Client: The target is UDP-3-O-(3-hydroxymyristoyl)glucosamine N-acyltransferase from Acidobacteriota.

Target sequence: MIGGDGFGYTLAGDRYQKFPQIGGVEIEDDVEIGANCCIDRAALGVTRIGEGTKLDNLVHVAHNCLIGRHVVVAAQTGFSGSVTVGDYAVIGGQVGVGEKARIDSKAVVGGKAGILTGQRITAGEPVWGIPARPLRQHLKGLAQVARLTATNQELRELRKKVAELESAQRRG

Starting minibinder: MSQSMRGYLTRRAVALGGRVTVRKKALIFEFGGDTLVVRKDSPRQARKMYELLQKMSGDLTEEEKRREFKKLAEEFEKENN

Structure prediction before any mutation:
Amino acid sequence: MIGGDGFGYTLAGDRYQKFPQIGGVEIEDDVEIGANCCIDRAALGVTRIGEGTKLDNLVHVAHNCLIGRHVVVAAQTGFSGSVTVGDYAVIGGQVGVGEKARIDSKAVVGGKAGILTGQRITAGEPVWGIPARPLRQHLKGLAQVARLTATNQELRELRKKVAELESAQRRG
Amino acid sequence: MSQSMRGYLTRRAVALGGRVTVRKKALIFEFGGDTLVVRKDSPRQARKMYELLQKMSGDLTEEEKRREFKKLAEEFEKENN
């Protein structure tokens, strides 16, 4: 019912055992947190949400996340453990953020982007992942990606033939 | 009000489907269309809110939760005016 301890297990022999979560949660002034958010306690230390930050509904902030000041996070975004988010970052909805990722101050993350474990997102151009496209165009793109191995092989063979032709010309 | 109490009340309330806004002098809780204001300088209000959230986390129906929440919201409104 209440958002509980963070997700932490250690493998002991052939079974997972729960790692105790005994830290706290700190929430600064002017923070707004939407319905059905889960904010996990830290394992040690704190999970923190900085002043002025606005979390939309259904956001998960896992153990030991440090969410900065004046961050906005749209609905259904999830932060895995120990994520750091800098001040004034703007994070879209349904974003998945891998464990220990770092989102720098003022970074902009578009909705449905996937951020890998340990990835650093710097400020600058907004980052994005998988924008919707007309279905036919999307399927055509997938087919082209599937051919890349064959295309690369053909390119290597052509480069060999060009080198052979260049060698023949030099002897002539 | 300590960060520990603020954190606890907030985590409990949002998990139950409420929304929480943290202001300089108060926490504002919204649940079931009602608004409940807990002053940070009132240990009594914090304790009553703690007790309410404990009760709402138990075996109450959603209608019973709304009724209990509304009752405390009205009580605190009178105190805060």

Consultant: All the structures and binding outcomes here come from a prediction model, not from measurement.

Client: What does Thr10→Met/Met56→Trp do to the starting binder?

Consultant: It is expected to hurt badly. Thr10, in the binder's first helix, rests against target Ile27, while Met56, in the second helix, has no stable contact with the target. After the swaps, no reliable bound arrangement emerges. Methionine may be too long for the space beside Ile27, but the tryptophan could also be responsible. The starting design remains the baseline.

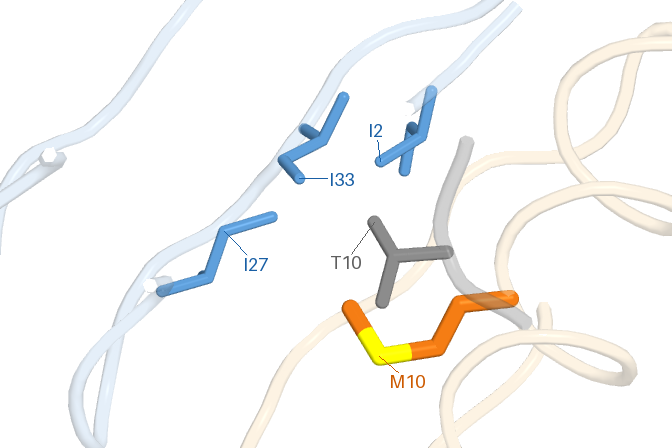
Thr10→Met near target Ile2, Ile27 and Ile33, with the old side chain gray, the new one orange and target residues blue. In every panel, a dashed line is a polar contact in that particular model; a bond that most other predictions lack is treated as absent in the text.

Client: How about Lys40→Leu/Met56→Tyr?

Consultant: Predicted affinity is much lower, so the pair is dropped. Lys40, in a binder loop, forms a salt bridge with target Asp29. Leucine cannot supply that charge, and the variant's placement becomes uncertain. Position 56 again receives an aromatic ring, though, so the lost bridge is only one possible cause.

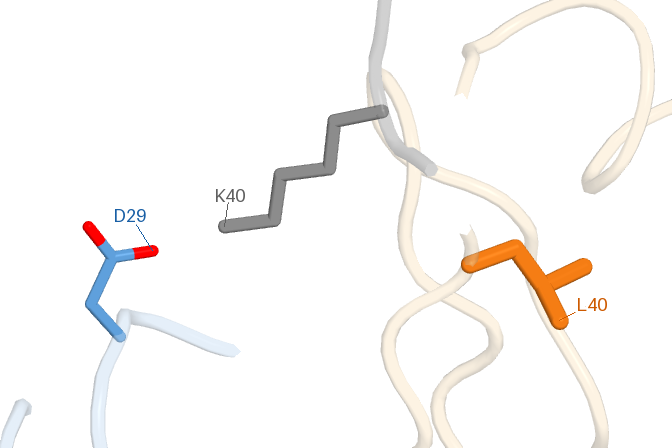
Lys40→Leu beside target Asp29.

Client: And Ala15→Phe alone?

Consultant: Predicted affinity is essentially unchanged. In the binder's first helix, Ala15 touches target Ile2, and the phenylalanine reaches Met1 and Gly3 as well. Contact with the end of the target chain, which may be mobile, apparently adds little. Alanine stays.

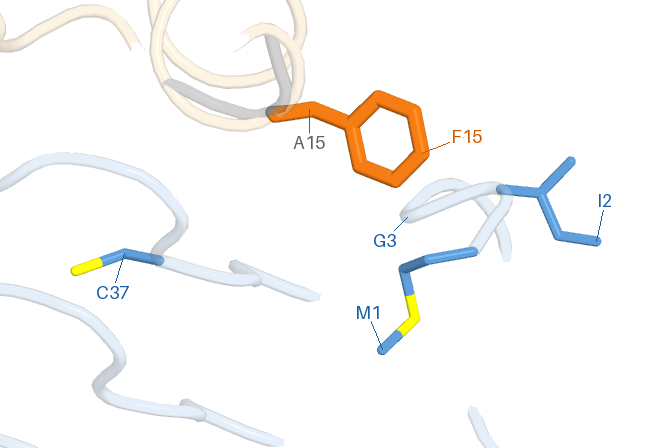
Ala15→Phe with target Met1, Ile2, Gly3 and Cys37.

Client: What happens with Arg19→Met?

Consultant: That swap is computed to be strongly unfavorable and is discarded. Arg19, on the binder's first strand, lies against target Gly34 and Ala35 and hydrogen-bonds to Asn57. With methionine, the binder has no convincing position on the target. Methionine keeps a long side chain but lacks the polar tip, so this site may prefer a polar residue.

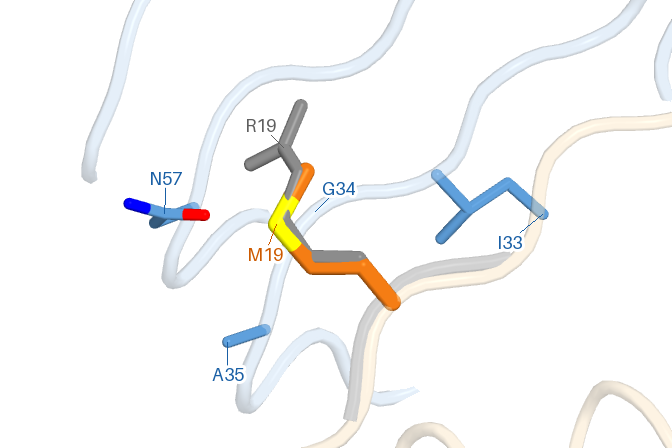
Arg19→Met near target Ile33, Gly34, Ala35 and Asn57.

Client: How does Arg11→Tyr fare?

Consultant: Predicted affinity is far lower, and the baseline holds. From the first helix, binder Arg11 hydrogen-bonds to the backbone of target Gly3, Gly4 and Ile39 and leans on Val25 and Arg41, despite sharing Arg41's positive charge. The tyrosine variant cannot be placed with confidence. A stiff ring with one hydroxyl probably cannot replace arginine's flexible reach and spread of hydrogen-bond donors.

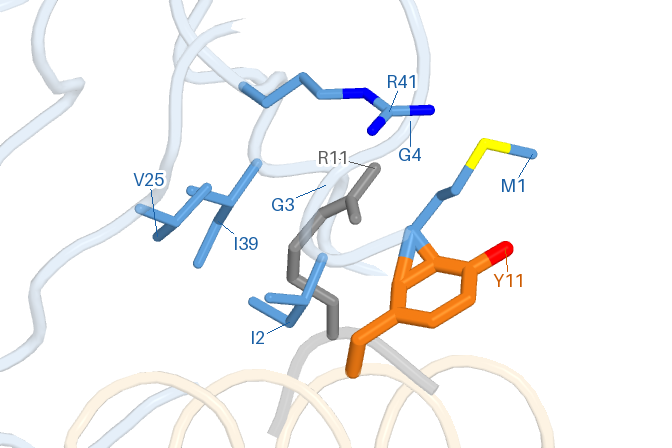
Arg11→Tyr among target residues including Gly3, Gly4, Val25, Ile39 and Arg41.

Client: What does Gly18→Asn do?

Consultant: It is expected to help, and Asn18 enters the baseline. As glycine, this binder loop residue only grazes target Gly34, Ala35 and Asn36; asparagine also brushes Ile33. Elsewhere, binder Arg11 trades its packing against target Val25 for Gly3. These light contacts do not clearly explain the gain, which might come from the loop's shape.

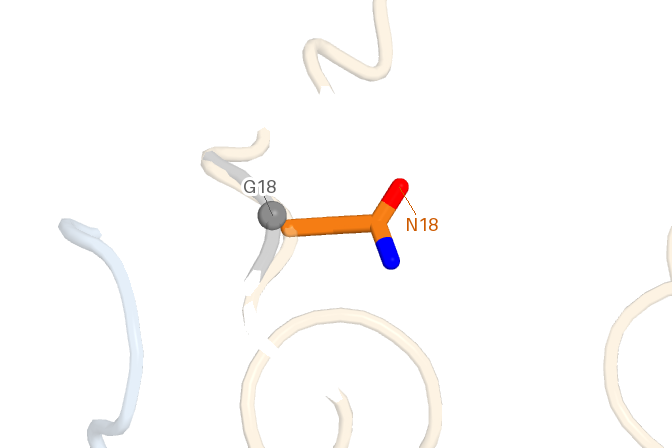
Gly18→Asn, with no target residue near enough to be drawn.

Client: From there, what about Val20→Thr?

Consultant: It is computed to be unfavorable, so valine stays. Either residue on the binder's first strand makes a backbone hydrogen bond with target Ile33, although binder Arg11 no longer packs against target Gly3 in the variant. Threonine has nearly valine's shape, so the cost may come from putting a hydroxyl in nonpolar surroundings.

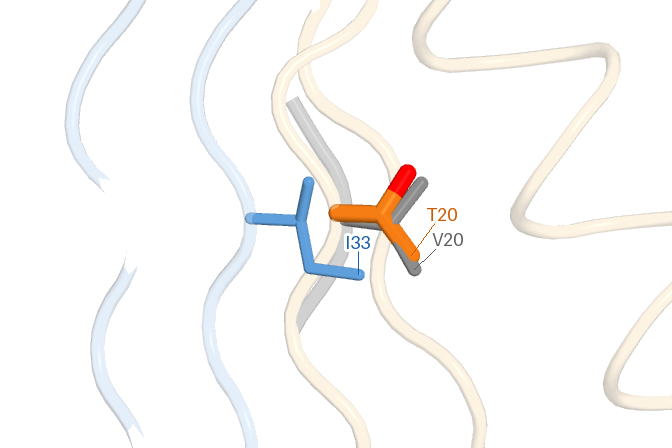
Val20→Thr beside target Ile33.

Client: And its neighbor, Thr21→Lys?

Consultant: Predicted affinity is higher, and Lys21 is carried forward. Both side chains lie against target Glu32 from the binder's first strand. A positive charge plausibly suits that acidic neighbor, though no salt bridge appears. Binder Arg11 also loses its close approach to the like charge of target Arg41, which may contribute.

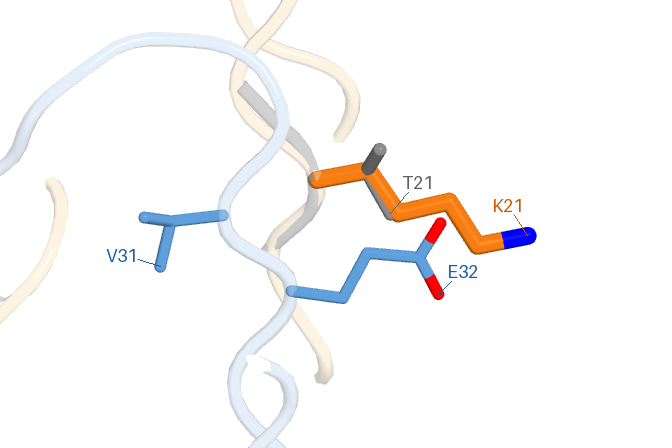
Thr21→Lys with target Val31 and Glu32.

Client: What comes of Arg6→Tyr/Arg11→His?

Consultant: This step is expected to hurt severely and is not kept. In the baseline's first helix, Arg6 touches target Ile27, hydrogen-bonds to its backbone and forms a salt bridge with Asp29. Binder Arg11 now rests on target Val25 and Ile39, bonding to the latter's backbone. The variant gives no dependable complex. Both swaps give up a long, charged donor, and their effects cannot be separated.

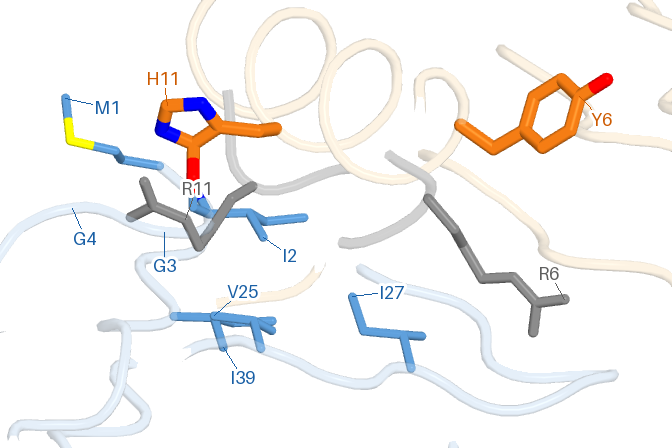
Arg6→Tyr/Arg11→His near target residues including Val25, Ile27 and Ile39.

Client: What about Thr10→Val/Val20→Ala?

Consultant: The pair is computed to be favorable and joins the baseline. Binder position 10 still meets target Ile27, and position 20 keeps its backbone bond to target Ile33. Valine replaces threonine's hydroxyl with a methyl, which may suit the nonpolar Ile27, while the backbone bond needs no large side chain. Neither swap can take sole credit, and the gain comes even though binder Arg11 is again close to the charge of target Arg41.

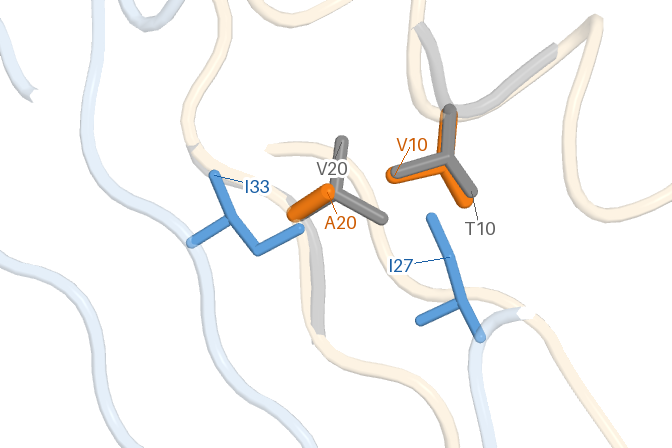
Thr10→Val/Val20→Ala with target Ile27 and Ile33.

Client: How does Gly7→Ala/Tyr8→Glu/Arg19→Thr/Lys24→Met turn out?

Consultant: Together they are expected to help, and all four are kept. In the binder helix, Ala7 settles against target Val25 and Ile27, which glycine hardly reaches. Glu8 forms a salt bridge with target Arg41, where tyrosine has no lasting contact, and binder Arg11 picks up packing on target Val25. On the binder strand, Thr19 still covers target Gly34 and Ala35 but gives up the bond to Asn57. Loop position 24 only skims target Asp29 either way.

The new helix contacts are a plausible source of the gain, but no swap is isolated. The Asn57 bond is dispensable in this setting, so its loss may not be the whole story behind Arg19→Met. Threonine is at least polar and well suited to strands.

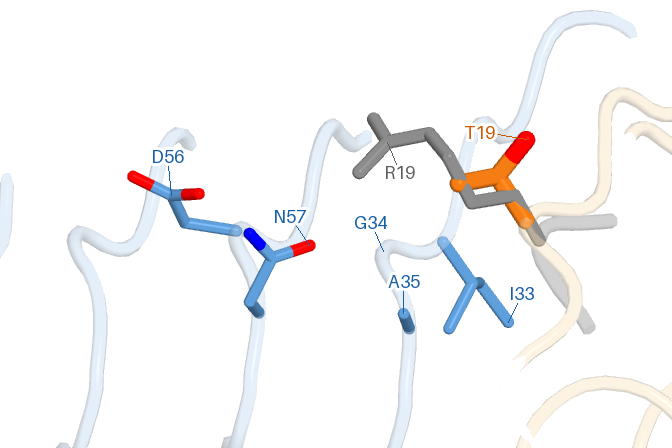
Arg19→Thr near target Ile33, Gly34, Ala35, Asp56 and Asn57.

Client: And Ala7→Asp/Arg11→Gln/Thr19→Arg/Lys21→Thr?

Consultant: Predicted affinity is much lower, leaving the baseline as it is. Binder Asp7 touches target Val25 and Glu26 and bonds to the backbone of Ile27, but loses alanine's packing on that residue. Gln11 keeps target Val25 and loses Ile39. Arg19 regains target Asn57, and Thr21 still meets target Glu32.

Nearby, binder Gln3 stops packing against target Glu26, and binder Arg6 loses its Ile27 hydrogen bond and Asp29 salt bridge. A charge on a nonpolar patch and a shorter side chain at 11 may unsettle the helix, while the step also undoes the favorable Lys21 swap.

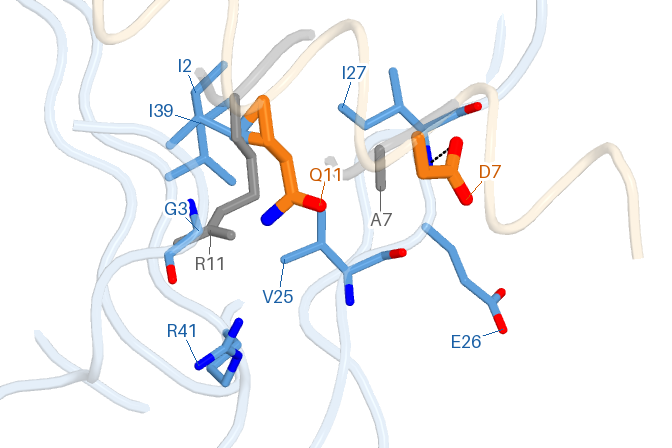
Ala7→Asp/Arg11→Gln among target residues including Val25, Glu26, Ile27 and Ile39.

Client: What does Ala15→Val do?

Consultant: It is computed to be highly unfavorable, so alanine remains. In this baseline, Ala15 only brushes target Asn36 and Cys37, yet valine leaves the binding arrangement unresolved. Those contacts do not explain it. Since phenylalanine is tolerated in the starting design, size alone is a poor explanation; valine's branching next to the backbone may fit this part of the helix badly.

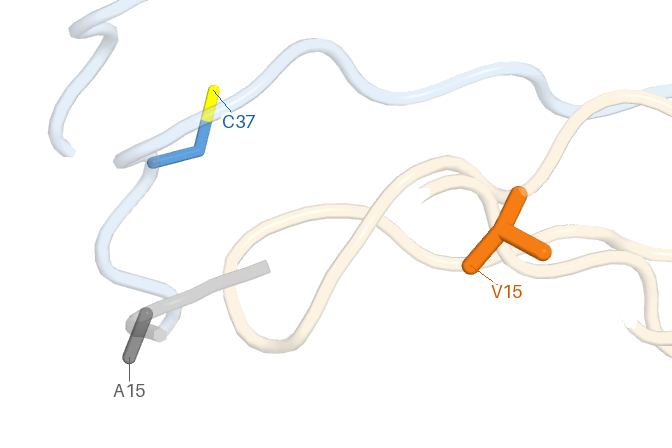
Ala15→Val beside target Cys37.

Client: How about Ala15→Tyr/Val22→Arg?

Consultant: They are expected to hurt greatly, and neither is kept. Binder Ala15 has just those glancing contacts, but Val22, on the first strand, lies against target Asp29 and pairs its backbone with Asp30 and Val31. No trustworthy placement is found for the variant. Arginine might disturb that pairing despite the acidic surroundings, although tyrosine could also be at fault.

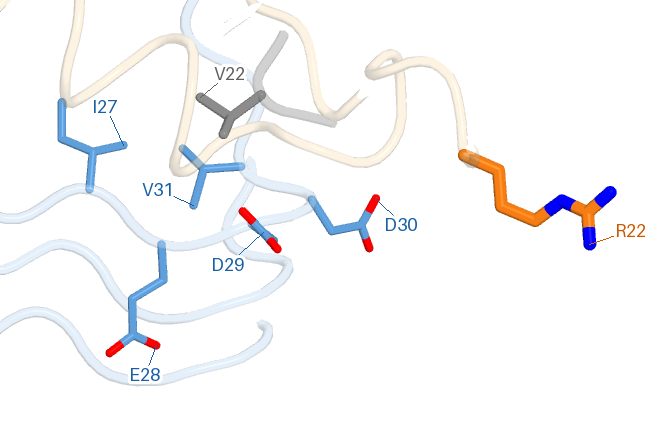
Val22→Arg alongside target Ile27 through Val31.

Client: What happens with Val10→Met/Lys21→Arg?

Consultant: Predicted affinity is far lower, and the baseline stands. Binder Val10 sits on target Ile27 and binder Lys21 on target Glu32, whereas the variant has no well-defined bound position. Arginine preserves the charge, and Met10 also features in the unfavorable first step, so suspicion falls on methionine's length. Neither step tests it alone, however.

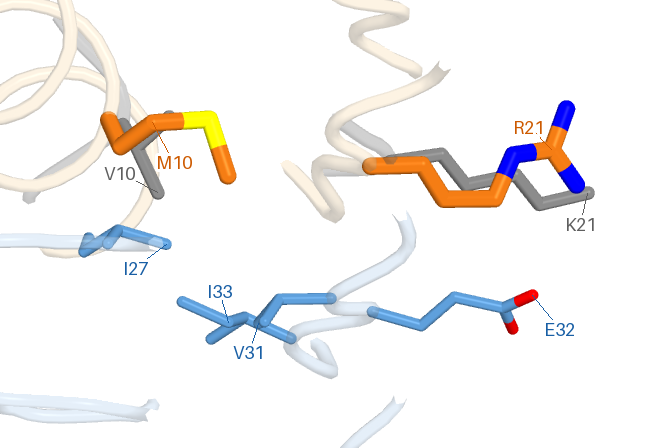
Val10→Met/Lys21→Arg with target Ile27, Val31, Glu32 and Ile33.

Client: And Val14→Leu?

Consultant: This swap is computed to be very unfavorable and is dropped. Val14, in the binder's first helix, nestles against target Ile33 and Cys37 and makes a backbone hydrogen bond with Asn36. Leucine retains only Ile33. Binder Gly17 also loses its bond to Asn36, Ala7 its packing on target Ile27, and Arg11 its packing on target Ile39, though binder Arg6 gains contact with Ile27. One extra carbon seems enough to shift the helix.

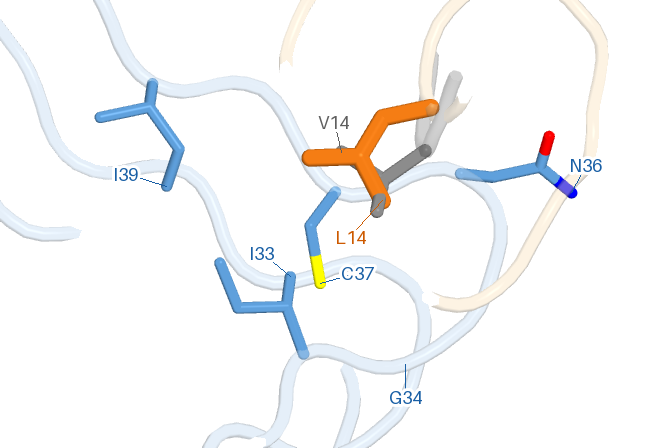
Val14→Leu near target Ile33, Gly34, Asn36, Cys37 and Ile39.

Client: What about Ala7→Tyr/Glu8→Arg/Asn18→Gly/Ala20→Phe?

Consultant: The combination is expected to hurt a great deal and is not adopted. Binder Tyr7 leaves target Ile27, lies on Val25 and Ile39, and bonds to the backbone of Gly4 and Ile39. Binder Arg11 loses its hold on Val25 and Ile39, suggesting that tyrosine displaces it. Arg8 forfeits the salt bridge to target Arg41 and finds no steady partner. Gly18 undoes a favorable swap and no longer grazes target Asn36. Phe20 keeps the backbone bond to target Ile33 and adds packing there, without offsetting the overall loss.

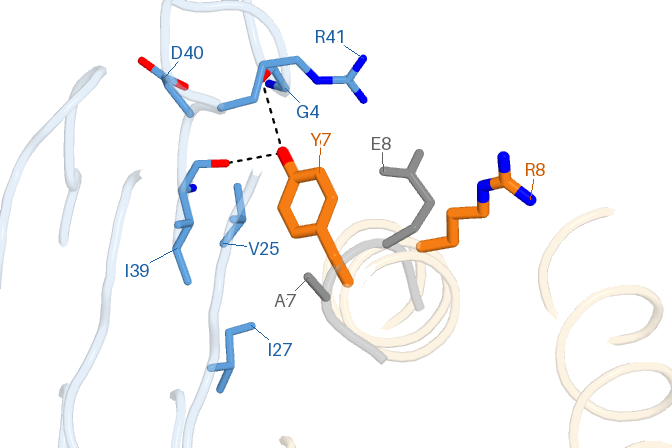
Ala7→Tyr/Glu8→Arg with target Gly4, Val25, Ile27, Ile39, Asp40 and Arg41.

Client: Which design comes out best overall?

Consultant: The one carrying Gly7→Ala/Tyr8→Glu/Thr10→Val/Gly18→Asn/Arg19→Thr/Val20→Ala/Thr21→Lys/Lys24→Met. Its predicted affinity is much higher than the starting design's, and its interface is modelled with confidence.

Its sequence: MSQSMRAELVRRAVALGNTAKVRMKALIFEFGGDTLVVRKDSPRQARKMYELLQKMSGDLTEEEKRREFKKLAEEFEKENN

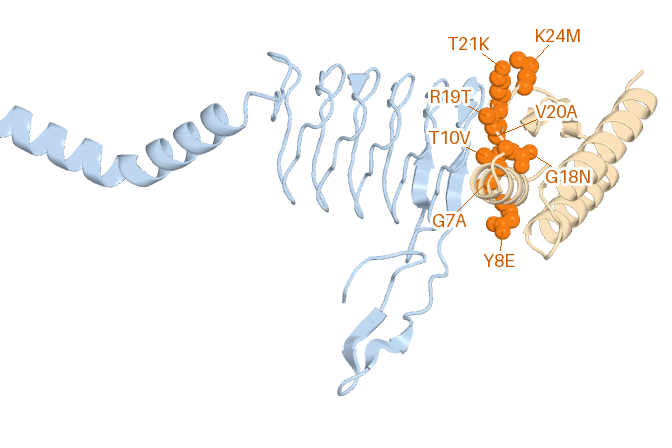
The final complex, with the target pale blue, the binder pale orange and side chains that differ from the start as orange spheres.

Client: So what does this target want from a binder?

Consultant: The predictions favor a strand paired with the target's backbone and a closely fitted helix beside it. On the strand, binder Ala20 and Val22 bond to target Ile33, Asp30 and Val31, while Thr19 covers Gly34 and Ala35. In the preceding binder loop, Gly17 bonds to target Asn36, and asparagine is preferred to glycine at 18. Positive side chains suit the target's acidic stretch: binder Arg6 and Lys40 pair with Asp29, Arg23 pairs with Asp30 and Glu32, and Lys21 lies against Glu32.

On the helix, they favor compact nonpolar residues at 7, 10 and 14, facing target Val25, Ile27, Ile33 and Cys37. Around these, binder Gln3 and Arg6 bond to the backbone of target Ile27, Arg11 reaches the backbone of target Ile39, and Glu8 complements target Arg41.

Single swaps argue against tyrosine at 11, leucine at 14, valine at 15, methionine at 19 and threonine at 20. Combined swaps argue less firmly against other replacements of Arg11, methionine at 10, charge or bulk at 7, arginine at 22, aromatics at 56, and removing the charges at 6 and 40. Added contact from a bigger side chain does not by itself raise predicted affinity.